Researcher: The target is an ArsR family transcriptional regulator, possibly just one domain, with this sequence: MSEPKKVGHAQHLKAVNHPIRREMLKRLNNVSSISKVNLLKDLIDNKILEQEDVFDYNMEFLIQAQCVKKIIKNDQISYEILSGGKVIENFS

The starting binder is this nanobody: EVKLVESGGGLVQPGGSLRLSCAASGSKFPLNSMGWYRQTPGKQRDLVADISVVGFANYGDSVKGRFTISRDNTKNTVYLQMNSLKPEDTAVYYCYGEGRGAKLYWGQGTQVTVSS

Structure prediction before any mutation:
């Protein structure tokens, strides 16, 4: 699999080996793309996290590890799963 | 109401440098993320750089190694240092910020022109 950016194995493992981030990846793998508003609401409703600051902090780890891509389209923040995030879903 | 005010654009020769600033007013909190997108006529806005409230920076592929983003959360201000500018960097640069509830705010845009 060819990627224009590379993420070290240790960085990738740290990013995906956290309970909150695993739940984020599971949901992104189910739909491949979801708005921030909907994903945040789902995680709060299921008591995975309690507030937006926790969401933002954890999402940044996934973006930095090339598991997720943030997209601004139609004046809306959305996230799309990348190959790095799909590999983790296949192992869980 | 959150307002983003950009400054620092202009005309510069190839190889030159510019520094953009963008200050947010009207927010009780530091914005979640701040940064710049740029747009040329007939094209979609492309990510130039953004930086999270905790300092994680993201860059578009075409500007990595040449541009540096930073922020001062006490002033709710973001800075973009643009070095080694190329004609291909010519665009309108829009400051953006993400507030609570995933609300997006955009500045008015500032023209950056790289030309001999």
């Amino acid at each position: 699999m060819s990627e224009p950016k590379k993420v070290g194995h240790a960085q990738h493992l740290k990013a995906v080996n956290h309970p909150i981030r695993r739940e984020m990846l599971k949901r992104l793998n189910n739909v491949s793309s979801i708005s921030k508003v909907n994903l945040l609401k789902d995680l709060i409703d299921n008591k995975i996290l309690e507030q937006e600051d926790v969401f933002d902090y954890n999402m940044e780890f996934l973006i930095q590890a090339q598991c997720v891509k943030k997209i601004i389209k139609n004046d809306q923040i959305s996230y799309e799963i990348l190959s790095g995030g799909k590999v983790i879903e296949n192992f869980s | 109401e959150v307002k983003l005010v950009e400054s620092g654009g202009g005309l510069v020769q190839p190889g030159g440098s510019l520094r953009l600033s963008c200050a947010a007013s009207g927010s009780k909190f530091p914005l979640n993320s701040m940064g710049w997108y740029r747009q040329t006529p007939g094209k979609q806005r492309d990510l130039v750089a953004d930086i999270s409230v905790v300092g994680f920076a993201n860059y578009g592929d075409s500007v990595k190694g040449r541009f540096t983003i930073s922020r001062d959360n006490t002033k709710n201000t973001v800075y973009l240092q643009m070095n080694s500018l190329k004609p291909e960097d010519t665009a309108v640069y829009y400051c953006y910020g993400e507030g609570r509830g995933a609300k997006l705010y955009w500045g008015q845009g500032t023209q950056v022109t790289v030309s001999s």

How does it sit?

Modeller: Every structure and binding verdict here comes from prediction, not measurement. Numbering is sequential along each chain, not by an antibody scheme. The binder's CDR1 hydrogen-bonds to target D56 and K70, and CDR2 lies against helical E60 and Q64. CDR3 reaches from target K36 and E52 to the strand residues I72 and I77, while framework Y37 and W106 meet target I72 and D75 respectively.

Researcher: What does G99K/R100K do in CDR3?

Modeller: It is predicted to leave binding about the same, so the starting design stays. Binder R100 forms salt bridges with target E52 and D53, whereas both new lysines only graze E52. Those bridges may be dispensable, or offset by a new hydrogen bond from binder Y96 to target K70.

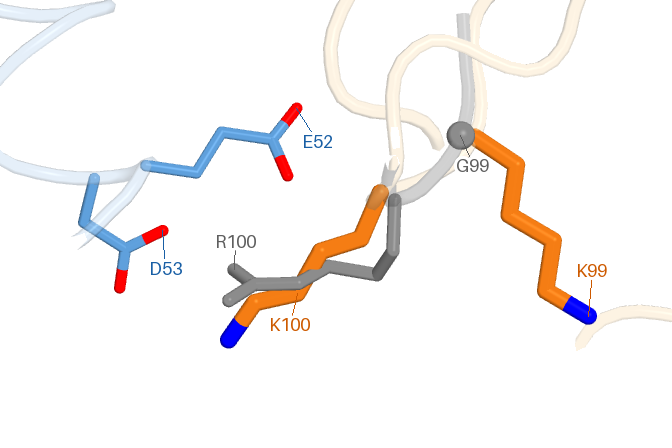
G99K/R100K near target E52 and D53, with old side chains gray, new ones orange and target residues blue. These views use one predicted model apiece and draw its polar contacts as dashes; the text goes by what most predictions agree on, which may be fewer bonds.

Researcher: And N32H/E98P, in CDR1 and CDR3?

Modeller: That candidate is predicted to bind far worse, with no reliable placement. Binder N32 normally hydrogen-bonds to target D56, and E98 bridges target K36 and K70. Proline removes that charge and constrains the loop, a plausible cause, though histidine may contribute.

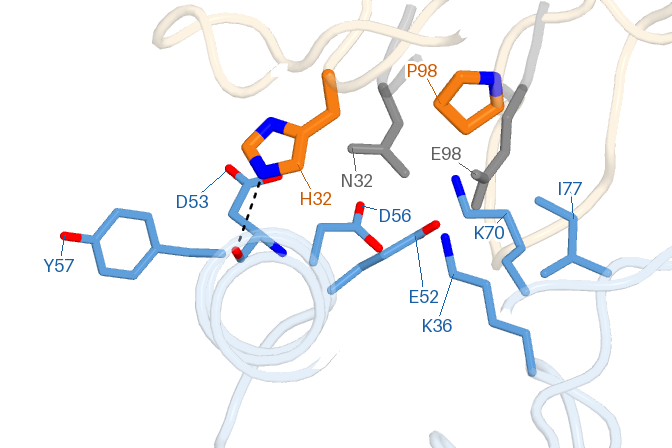
N32H/E98P with target K36, D56 and K70.

Researcher: What about E98R/G99D?

Modeller: Binding is predicted to weaken sharply, and the pose becomes uncertain. Arginine puts a positive charge where glutamate paired with the target lysines, and aspartate could repel target E52, which G99 skims.

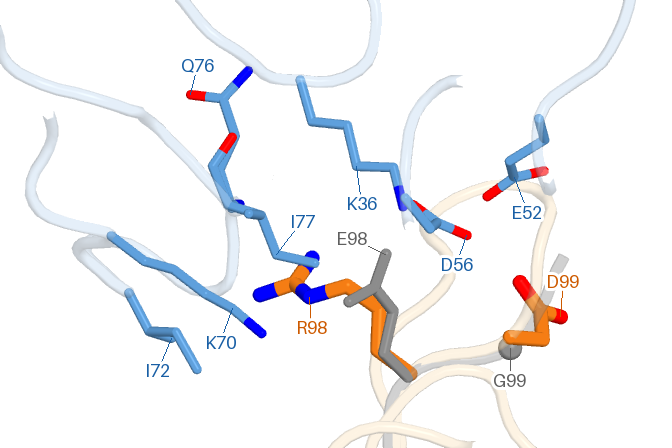
E98R/G99D laid onto the earlier design's pose, with target K36, E52 and K70.

Researcher: How does V54I/N58R fare in CDR2?

Modeller: It is predicted to boost binding and becomes the current lead. Binder V54 has no steady contact, but the longer isoleucine reaches target Y57. R58 trades asparagine's hydrogen bond with target Q64 for one to the K70 backbone, and rests against that residue. Extra reach may help at either site.

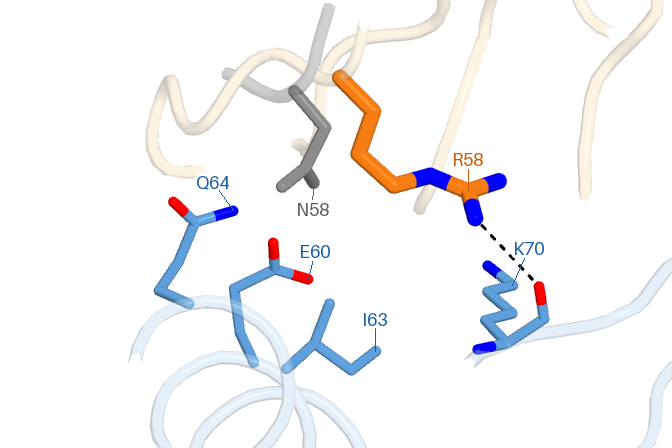
N58R with target Q64 and K70.

Researcher: Suppose we add N32M/L104K.

Modeller: The result is predicted to bind far worse, without a dependable pose. Methionine cannot reproduce binder N32's hydrogen bond to target D56. In CDR3, L104 nestles among target I72, D75, Q76 and I77, where the isoleucines probably suit leucine better than a charged lysine.

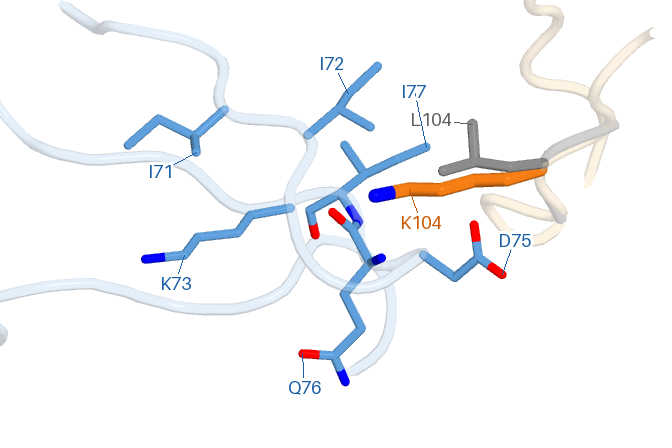
L104K laid onto the earlier design's pose, with target I72, D75, Q76 and I77.

Researcher: What happens with R58W/G101V?

Modeller: The pair is predicted to diminish binding. Tryptophan loses arginine's hold on target K70 and merely brushes Q66, while binder S52 and I54 lose packing with target E60 and Y57. In CDR3, V101 keeps glycine's backbone hydrogen bond to target E52, so the visible losses lie in CDR2.

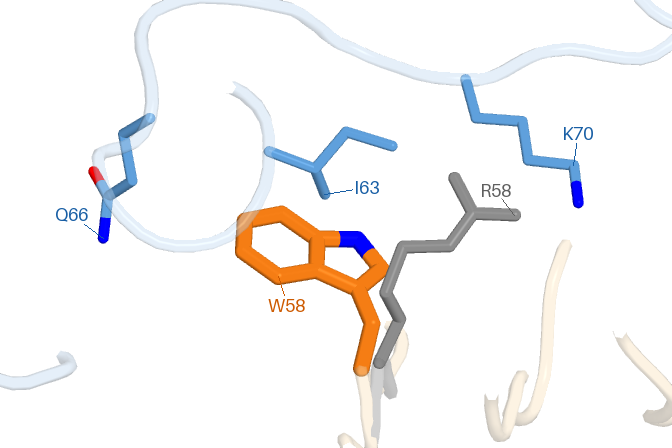
R58W with target Q66 and K70.

Researcher: And S33P/S52Q, in CDR1 and CDR2?

Modeller: It is predicted to weaken binding greatly. Binder Q52 adds a hydrogen bond to target E60, but P33 loses serine's bond to K70. Binder N32 also leaves target D56, and F56 leaves Q64. Proline's rigidity or glutamine's bulk may displace these neighbours.

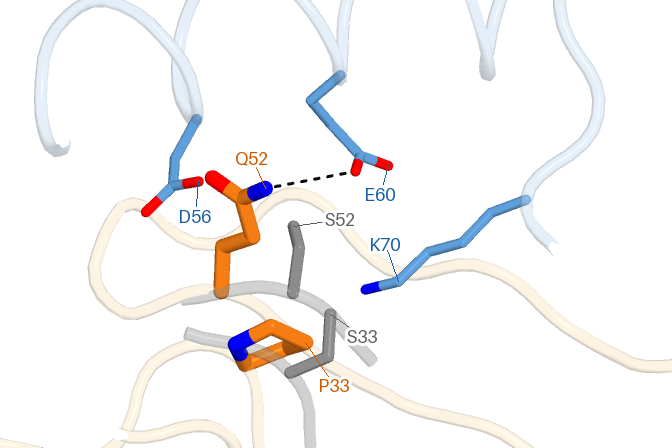
S33P/S52Q with target D56, E60 and K70.

Researcher: How about Y96F/G99A in CDR3?

Modeller: This one is predicted to bind worse. Phenylalanine meets target I72 as tyrosine does, and alanine, like glycine, hardly reaches E52. Binder L104 loses contact with I72, but the contacts do not explain why.

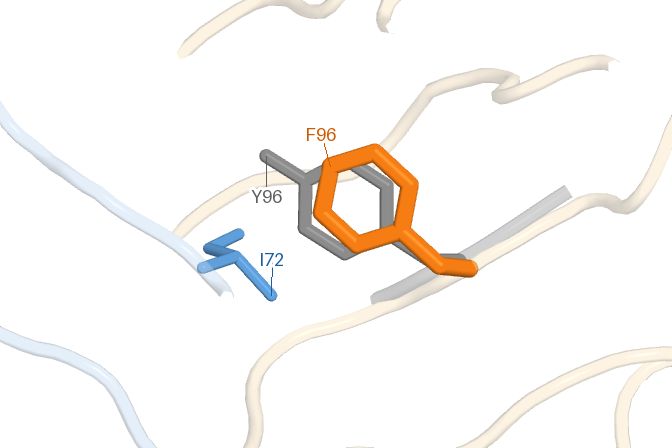
Y96F beside target I72.

Researcher: What comes of F56Q/G101R?

Modeller: Together they are predicted to diminish binding. Binder F56 covers target E60 and Q64, whereas glutamine meets only Q64. R101 retains the backbone bond to target E52, but binder I54 and R58 lose packing with target Y57 and K70. The flat ring may help seat CDR2.

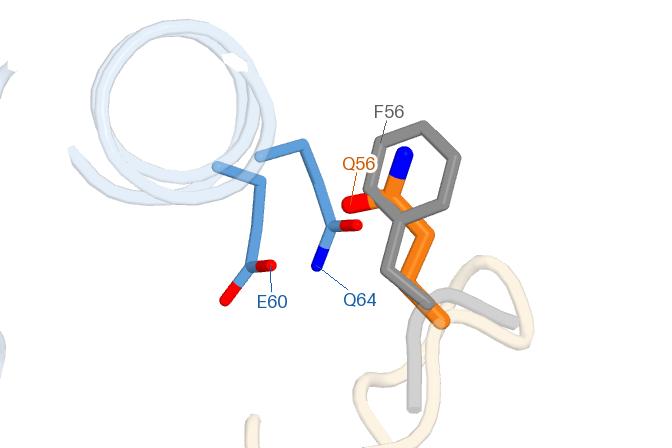
F56Q with target E60 and Q64.

Researcher: And N32L/F56T?

Modeller: Binding is predicted to weaken. Binder L32 touches target D56 without asparagine's hydrogen bond. T56 hydrogen-bonds to target E60 and Q64, and binder S52 bonds to E60, yet packing against E60 and Y57 is lost. Added polar bonds apparently do not compensate.

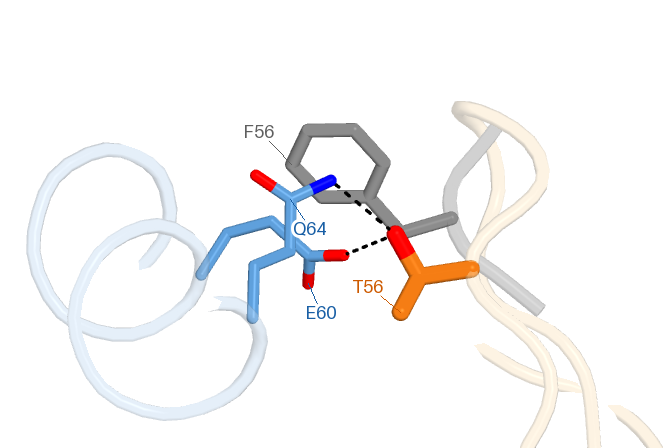
F56T with target E60 and Q64.

Researcher: What does N32S/G101A do?

Modeller: It is predicted to bind worse than the current lead. The shorter serine scarcely reaches target D56, losing both asparagine's hydrogen bond and its packing. Binder A101 keeps the backbone bond to target E52, though giving up glycine's flexibility could also matter.

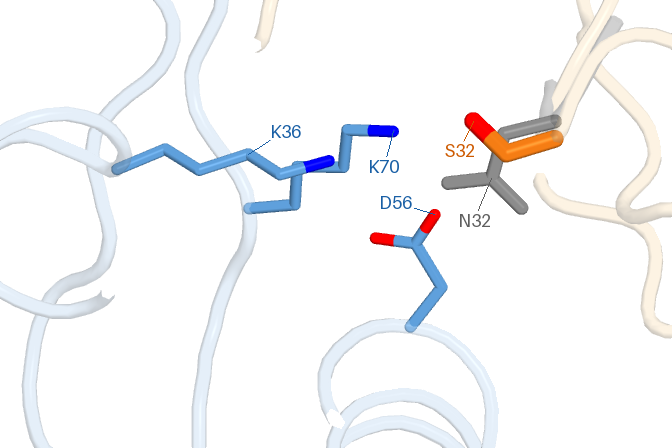
N32S with target K36, D56 and K70.

Researcher: What about S33I/L104F?

Modeller: That pair is predicted to diminish binding severely, leaving no trustworthy pose. Isoleucine replaces the small serine bonded to target K70, and phenylalanine replaces the leucine against I72 and I77. Either could be too bulky.

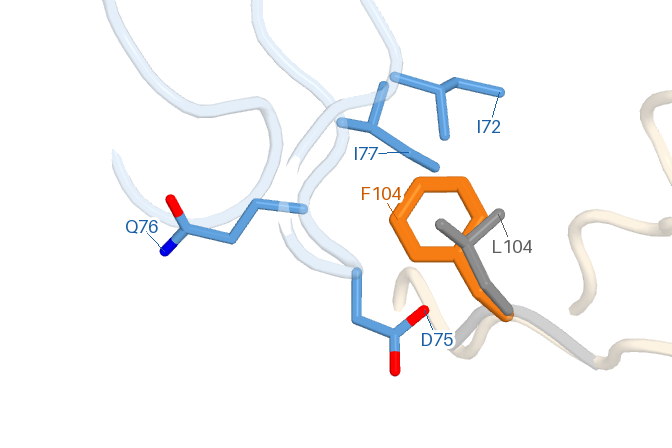
L104F laid onto the earlier design's pose, with target I72, D75, Q76 and I77.

Researcher: How does Y96W/E98F fare?

Modeller: It is predicted to bind far worse, and its placement is unresolved. Phenylalanine cannot make binder E98's salt bridges to target K36 and K70, and tryptophan may crowd I72, where Y96 sits.

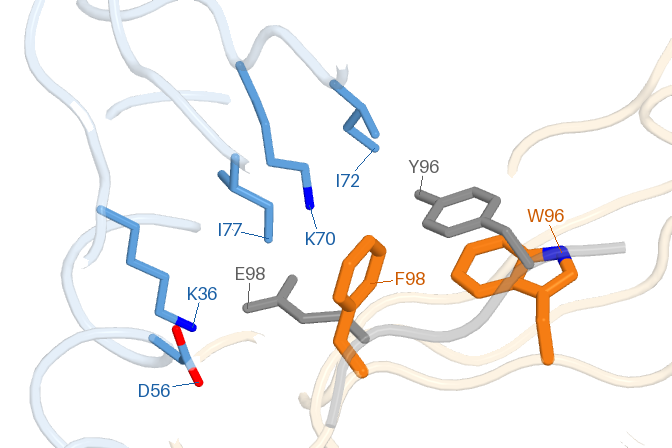
Y96W/E98F with target K36, K70 and I72.

Researcher: And N32Q/I54N?

Modeller: This candidate is predicted to strengthen binding and becomes the current lead. Binder Q32 keeps contact with target D56 but loses the hydrogen bond, so that bond appears optional. N54 exchanges isoleucine's contact with target Y57 for a hydrogen bond to E60. Binder S52 also bonds to E60, and F56 gains target I63. Donors around that carboxylate may explain the gain, though neither change is isolated.

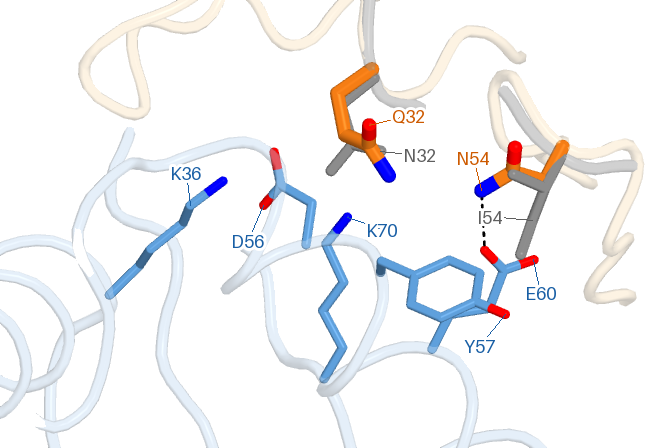
N32Q/I54N with target D56, Y57 and E60.

Researcher: What happens with F29Y/N54I?

Modeller: It is predicted to bind worse. Binder position 29, in CDR1, has no steady target contact either way. I54 leans on target E60 but cannot donate asparagine's hydrogen bond, and binder S52 loses its bond too. That supports a donor at 54, although an indirect effect of tyrosine remains possible.

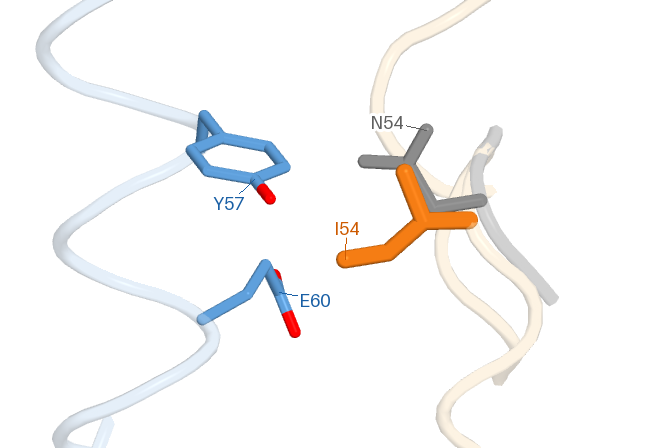
N54I with target Y57 and E60.

Researcher: And S33A/A57T?

Modeller: Predicted binding is essentially unchanged, so the current lead stays. Alanine loses serine's hydrogen bond to target K70, and binder F56 leaves target I63. In CDR2, T57 makes a backbone bond to target Q64 that A57 lacks in the current lead. These may cancel, or small size may matter more than bonding at 33.

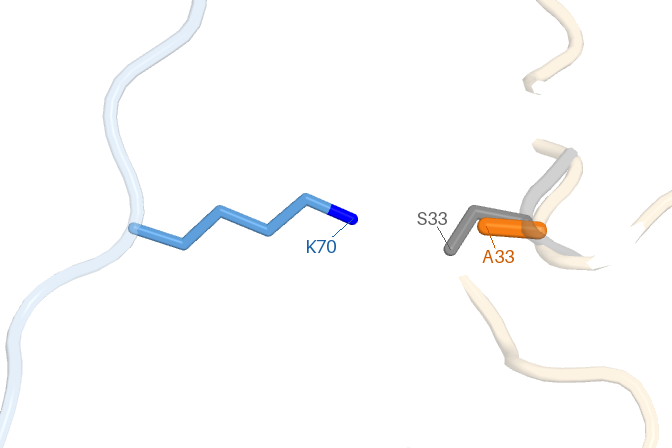
S33A beside target K70.

Researcher: Which design comes out best?

Modeller: The one carrying N32Q/V54N/N58R. It is predicted to bind better than the start, with moderate confidence in its interface: EVKLVESGGGLVQPGGSLRLSCAASGSKFPLQSMGWYRQTPGKQRDLVADISVNGFARYGDSVKGRFTISRDNTKNTVYLQMNSLKPEDTAVYYCYGEGRGAKLYWGQGTQVTVSS

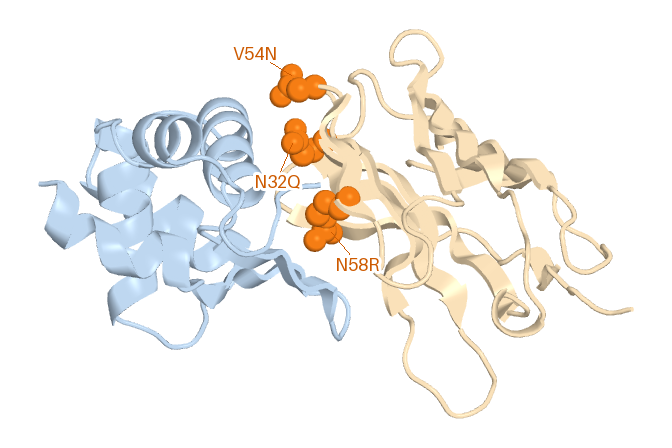
The final complex, with the target pale blue, the binder pale orange and side chains differing from the start as orange spheres.

Researcher: What does this target want from a binder?

Modeller: Since the changes come in pairs, single-position preferences are inferences. The predictions favor hydrogen-bond donors at binder 52 and 54 facing target E60, an aromatic F56 across E60, I63 and Q64, and R58 reaching the K70 backbone. In CDR1, they favor an amide at 32 against target D56 and a small residue at 33.

In CDR3, they favor acidic E98 between target K36 and K70, and glycine at 101 beside E52. Binder Y37, Y96, L104 and W106 cover the target's hydrophobic patch around I72 and I77, while R100 appears replaceable by lysine. The predictions argue against removing the acid at 98, putting proline or bulk at 33, placing a positive charge or a ring at 104, or trading F56 for a smaller polar residue.